Student: The target is bacterial 7,8-dihydroneopterin aldolase: MHDKIHIKDLLLRTIIGINEEERRNRQDVLINIVLFADTRAAGASDAIEDAVNYRTITKRIIQLVENSSFFLVERLAAEIAAICLDDPRVTAADVRVEKPGALRFARSVGVEIHREREAL
The starting antibody Fv is: VH: QVQLQQSGAELVRPGTSVKVSCKASGYDSYLLVIEWIKQRPGQGLEWIGVIIRLWDKINYNEKFRVKATLTADKSSSTAYMQLSSLTSDDSAVYFCARFLFDYWGQGTLVTVSA VL: DIVMTQAAPSVPVTPGESVSISCRSSKSVTEGDDLIFLFWFLQRPGQSPQVLIYRGSLRESGVPDRFSGSGSGTAFTLRISRVEAEDVGVYYCMQDAEEPYTFGSGTRLEIK

A model of the two together, with the target as the first chain:
């Protein structure tokens, strides 16, 4: 059983997709992440050095996403998951990347992936 | 495409209130993030605050916490800013802008005159 | 509050030449050394501001590559190469590293 750390509704803008309009214009991406880790040490010590550094993880995700121009949301999601797993305390990550309004009759389209440390 | 349409100019008396609207179109209202900015004639820009529909959150510049009230309509893509206890210092153009400031409304001139 | 300072209130330029506009912050607006919380805006006469640069150096869609942003920490520069008549207006920097977001006082670009 793993504790969960949530990064909810991280709203960024990037070039993503294969269509001509998407290659020229940045669009919103909504990112939701669950980091799986054991938080008991941080909970006992109240020391920041014992905690998952979700601020650093988020910073790296922002830099990746805003400097990227991937064609597929699957690729973007995979790169985000790799950043999450670079933290040694993170044993797995769930990453959902959505393109709000990318389909006329849907709120969003996106992908949700699960990655575990051994499967990088 | 994305457009922010603000309500028209207001000529109002000191001590009253005014409500400025900002209607967003071309994107999902559930992601409504609207920033409000004040510009006095010939002067710089001041950030008033932000209303974030997705998070049900409003953050104010402390300078404007008493002066301004930000709201949004749950059923539409419209944000509002109410300015209270108006004085001549409140005479300005007020802009709305969306998340990351890539689209701005046309501005609403508020003139406070006795 | 982080104070944003644009020391030059105006900068004259001859069309076709390059110009730099400076902005300084009273506190670092960079997380670590590489995530920069700085915008550059242009406000043309009678218009709303428009974003040119975000994150200190990234150009917004549709902004010509003759606009470039640089700097980190507390010191930032907007460079405009091959200035055109349409570039006339007031340029503002803004930080979004912490609330309240704050703007520089603006630098007016004037054609000689």

Tutor: All structures and binding changes here are computed predictions, not measurements.

Student: Numbering each chain sequentially, what does heavy-chain R98Q do?

Tutor: Predicted binding is much weaker. Heavy-chain R98, in CDR-H3, sits near the target's like-charged R13, yet glutamine leaves the complex without a reliable pose. That contact doesn't explain the loss.

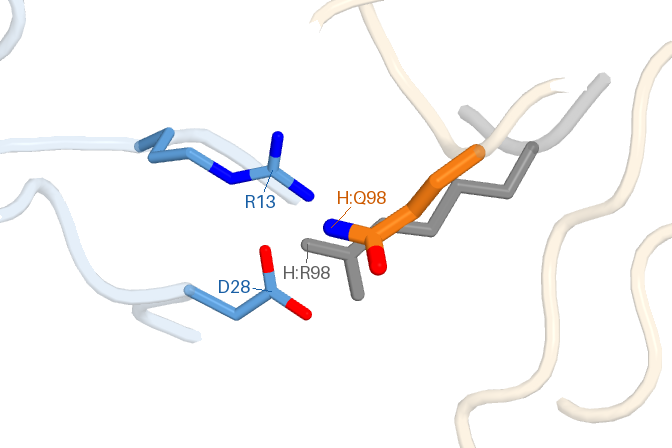
Heavy-chain R98Q near target R13 and D28, with the old side chain gray, the new one orange and target residues blue. In every panel, a dashed line is a polar contact in that particular model; the text follows the consensus of the predictions, so the two can differ.

Student: What about light-chain E31Y with L35F?

Tutor: The pair is expected to hurt. In CDR-L1, E31 forms a salt bridge with target R55, while L35 rests against target K59, I62 and Q63. The variant's placement is uncertain; lost charge or added bulk could be responsible.

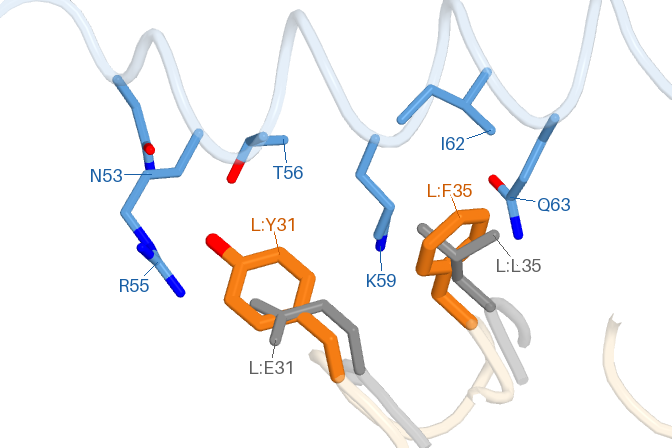
Light-chain E31Y and L35F beside target R55, K59, I62 and Q63.

Student: And heavy-chain Y30F with L54M?

Tutor: Predicted binding is about the same. Position 30, in CDR-H1, loses its packing against target R107, while position 54, in CDR-H2, moves from target D9 to the hydrophobic L11 and L30. These effects may cancel, and the template stays.

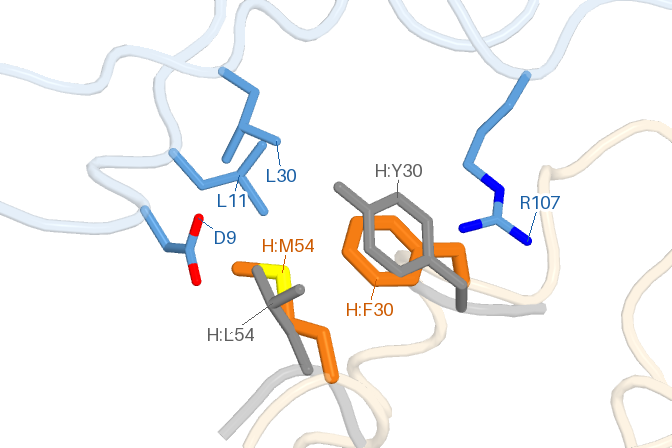
Heavy-chain Y30F and L54M with target D9, L11, L30 and R107.

Student: Suppose those positions get Y30D and L54N instead?

Tutor: That is predicted to diminish binding sharply, and no dependable pose emerges. Small polar residues may be poor substitutes for the larger side chains touching target R107 and D9, though neither mutation is isolated.

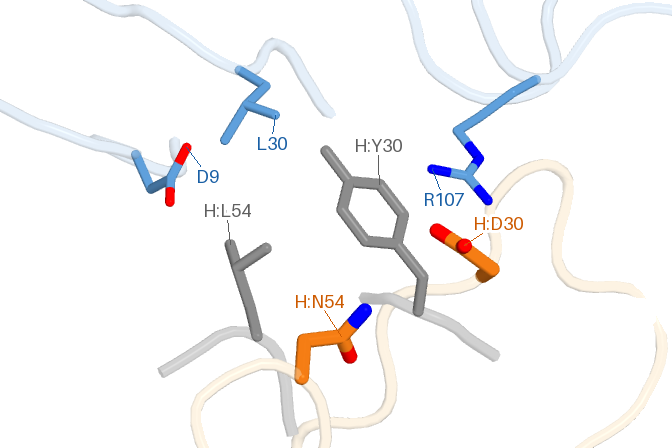
Heavy-chain Y30D and L54N, overlaid on the template's pose, near target D9, L30 and R107.

Student: How does heavy-chain D28L with light-chain E31D fare?

Tutor: It is predicted to bind better and becomes the template. Heavy-chain D28 only grazes target R107, whereas leucine lies against target P100, a suitable nonpolar partner. The shorter light-chain D31 forms a salt bridge with target K59, and heavy-chain W55 gains a hydrogen bond to target D9's backbone. Either mutation could contribute.

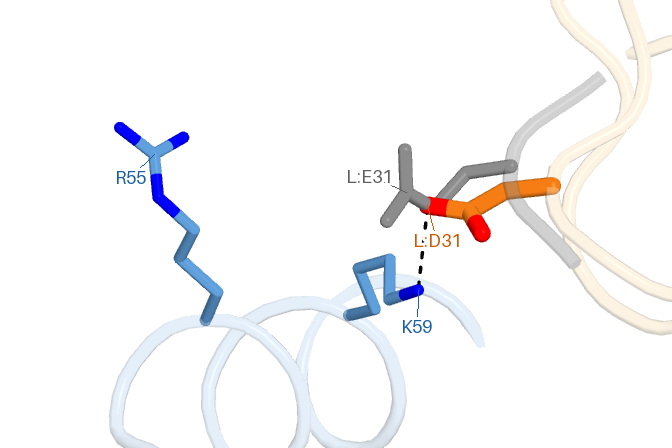
Light-chain E31D beside target R55 and K59.

Student: What happens with heavy-chain I34A and L100Q?

Tutor: They are expected to help, and both enter the template. Position 34 has no lasting target contact either way. Q100 keeps leucine's packing on target R13, and its amide adds a hydrogen bond to target E66. Target R13 loses a backbone hydrogen bond with heavy-chain F99, but gains packing from heavy-chain F99 and D102 and a salt bridge with light-chain E60. Glutamine plausibly suits these charged surroundings, although alanine may act indirectly.

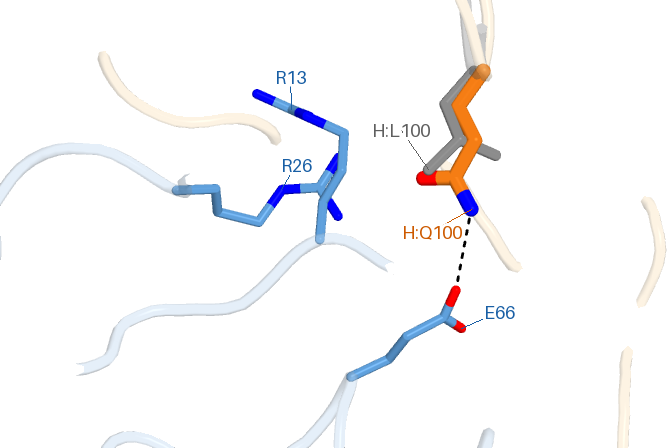
Heavy-chain L100Q among target R13, R26 and E66.

Student: And heavy-chain W55Q with light-chain D31E?

Tutor: This variant is predicted to bind worse. Glutamine preserves tryptophan's hydrogen bond to target D9's backbone. Light-chain D31 now pairs with both target R55 and K59, but glutamate keeps only R55. Losing K59 may matter, as may losing the tryptophan ring.

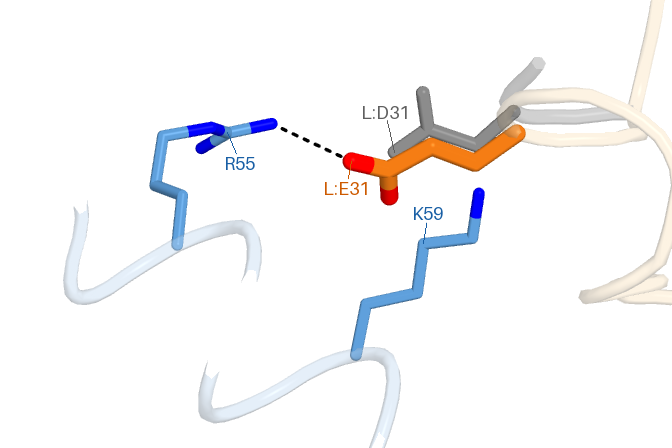
Light-chain D31E with target R55 and K59.

Student: What does light-chain Y54D do?

Tutor: It is expected to hurt. This framework tyrosine packs against target R26 and hydrogen-bonds to it. Aspartate makes no stable contact, although light-chain L58 picks up packing on R26. It may be too short to pair with that arginine, leaving its charge uncompensated.

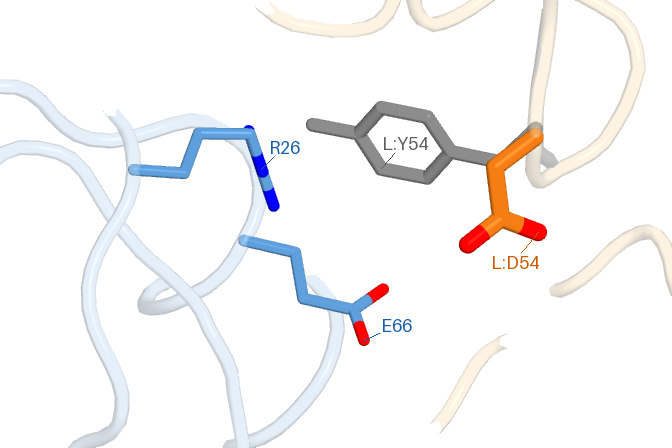
Light-chain Y54D near target R26 and E66.

Student: How about heavy-chain L28T with light-chain Y54R?

Tutor: Predicted binding is far weaker. Threonine gives up leucine's packing on target P100 and R107. Light-chain R54 gains a salt bridge and backbone hydrogen bond with target E66, but presses against the like-charged target R26. Heavy-chain R98 also loses a salt bridge that it makes with target D28 in the current template. Repulsion and lost contacts may outweigh the new bonds.

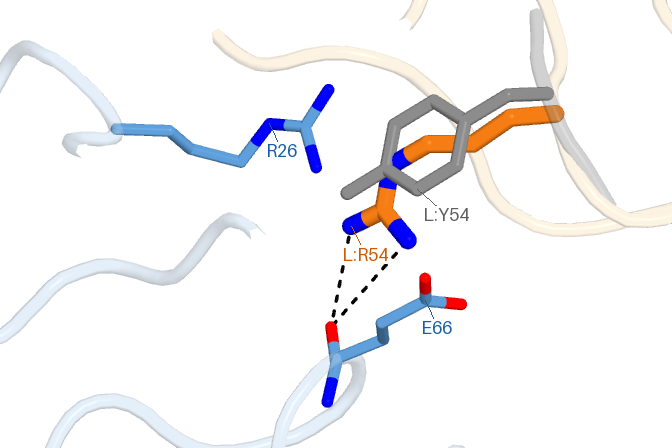
Light-chain Y54R beside target R26 and E66.

Student: What about heavy-chain F99P?

Tutor: It is expected to hurt badly. The phenylalanine lies across target L11, L12 and R13, and with proline the pose becomes unreliable. Proline removes the aromatic surface and restricts the backbone, either of which could disrupt CDR-H3's fit against this strand.

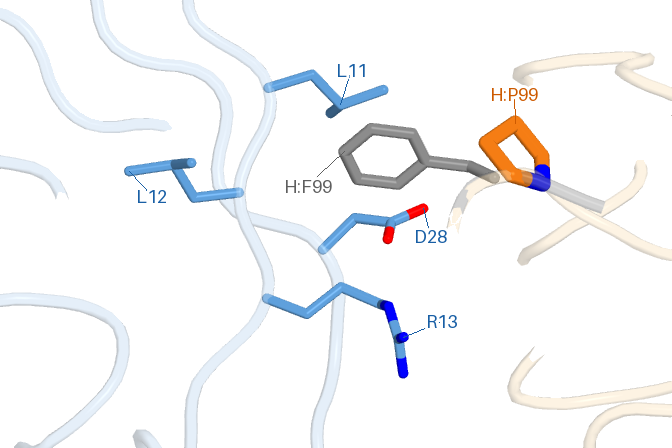
Heavy-chain F99P with target L11, L12, R13 and D28.

Student: And light-chain Y54Q?

Tutor: It is predicted to boost binding, so it joins the template. Glutamine drops tyrosine's contacts with target R26 and only brushes target R13, while heavy-chain Q100 gains a hydrogen bond to R13. Light-chain L58 packs on R26, but it does so with Y54D too, so that alone can't explain the gain. Perhaps a smaller, uncharged residue lets its neighbors settle better.

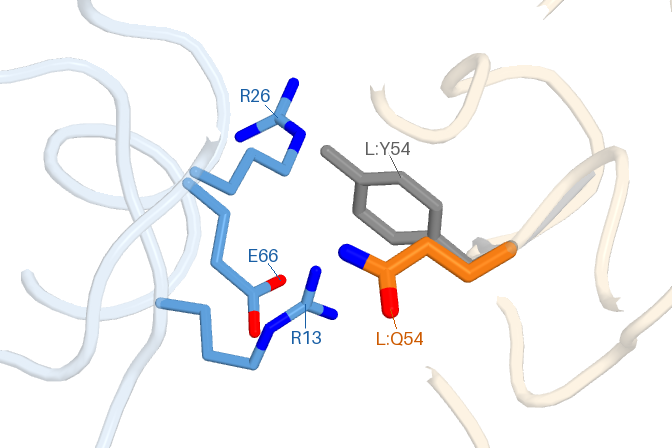
Light-chain Y54Q among target R13, R26 and E66.

Student: What does heavy-chain R98D do?

Tutor: The variant is predicted to bind much worse, with no trustworthy pose. Aspartate might seem a match for target R13, but it replaces arginine's salt bridge to target D28 with potential repulsion. Since glutamine also fares poorly here, arginine's reach or positive charge probably matters.

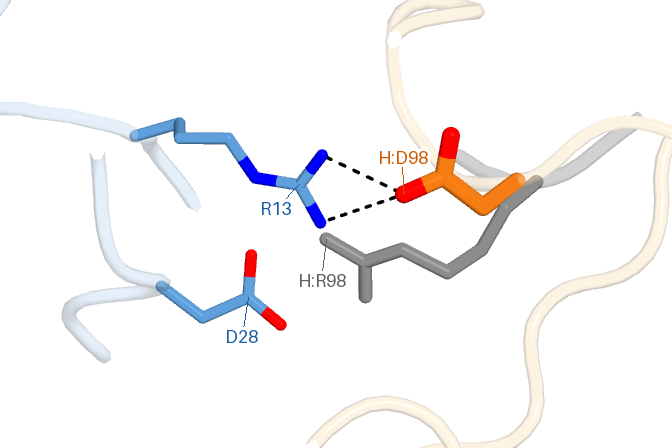
Heavy-chain R98D near target R13 and D28.

Student: And heavy-chain R98D together with light-chain L58Y?

Tutor: Predicted binding is again far weaker, and the pose is uncertain. In the template, light-chain L58 rests against target R26 and E66. R98D alone causes a large predicted loss, so we learn only that tyrosine doesn't rescue it.

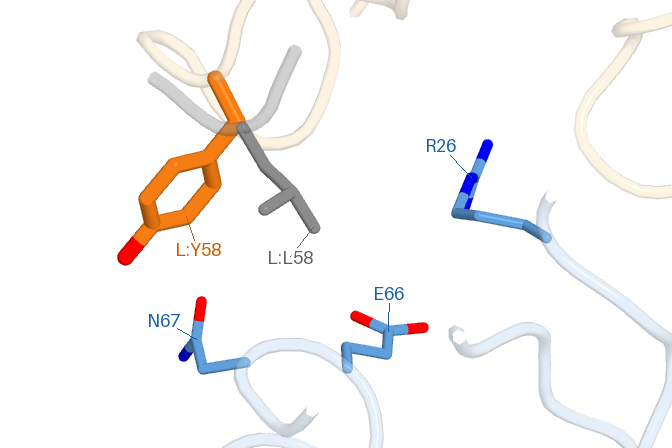
Light-chain L58Y beside target R26, E66 and N67.

Student: What about heavy-chain Y30H with light-chain R55L?

Tutor: Together they are predicted to diminish binding greatly. Heavy-chain Y30 packs on target R107, and light-chain R55, in CDR-L2, forms a salt bridge with target E66 that leucine cannot make. That loss is a plausible cause, but the mutations come together and the variant has no settled pose.

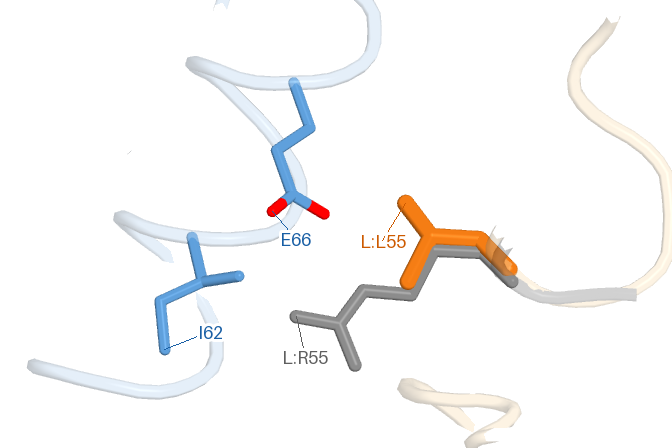
Light-chain R55L, overlaid on the template's pose, near target I62 and E66.

Student: Which design comes out best?

Tutor: The template carrying heavy-chain D28L, I34A and L100Q with light-chain E31D and Y54Q. It is predicted to bind far better than the start, with a confidently modelled interface: VH: QVQLQQSGAELVRPGTSVKVSCKASGYLSYLLVAEWIKQRPGQGLEWIGVIIRLWDKINYNEKFRVKATLTADKSSSTAYMQLSSLTSDDSAVYFCARFQFDYWGQGTLVTVSA VL: DIVMTQAAPSVPVTPGESVSISCRSSKSVTDGDDLIFLFWFLQRPGQSPQVLIQRGSLRESGVPDRFSGSGSGTAFTLRISRVEAEDVGVYYCMQDAEEPYTFGSGTRLEIK

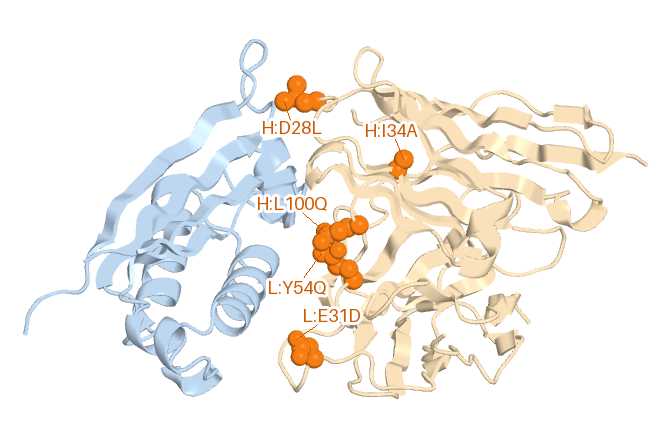
The final complex, with the target pale blue, the antibody pale orange and side chains that differ from the start as orange spheres.

Student: So what does this target want from a binder?

Tutor: In the heavy chain, the predictions favor R98 pairing with target D28, aromatic F99 across target L11 to R13, and polar Q100 linking target R13 and E66. They also favor hydrophobic or aromatic residues at heavy-chain 28, 30 and 54, facing target P100, R107 and L11, though that evidence comes from paired mutations.

In the light chain, the favored design has a short acid at 31 for target K59, leucine at 35 against target K59 and I62, arginine at 55 for target E66, and neutral glutamine at 54. Light-chain E60 and heavy-chain D102 supply negative charge around target R13.

The predictions argue against replacing heavy-chain R98 with glutamine or aspartate, putting proline at heavy-chain 99, or placing a charge at light-chain 54. More tentatively, they discourage paired aromatics at light-chain 31 and 35, small polar residues at heavy-chain 30 and 54, and losing light-chain R55.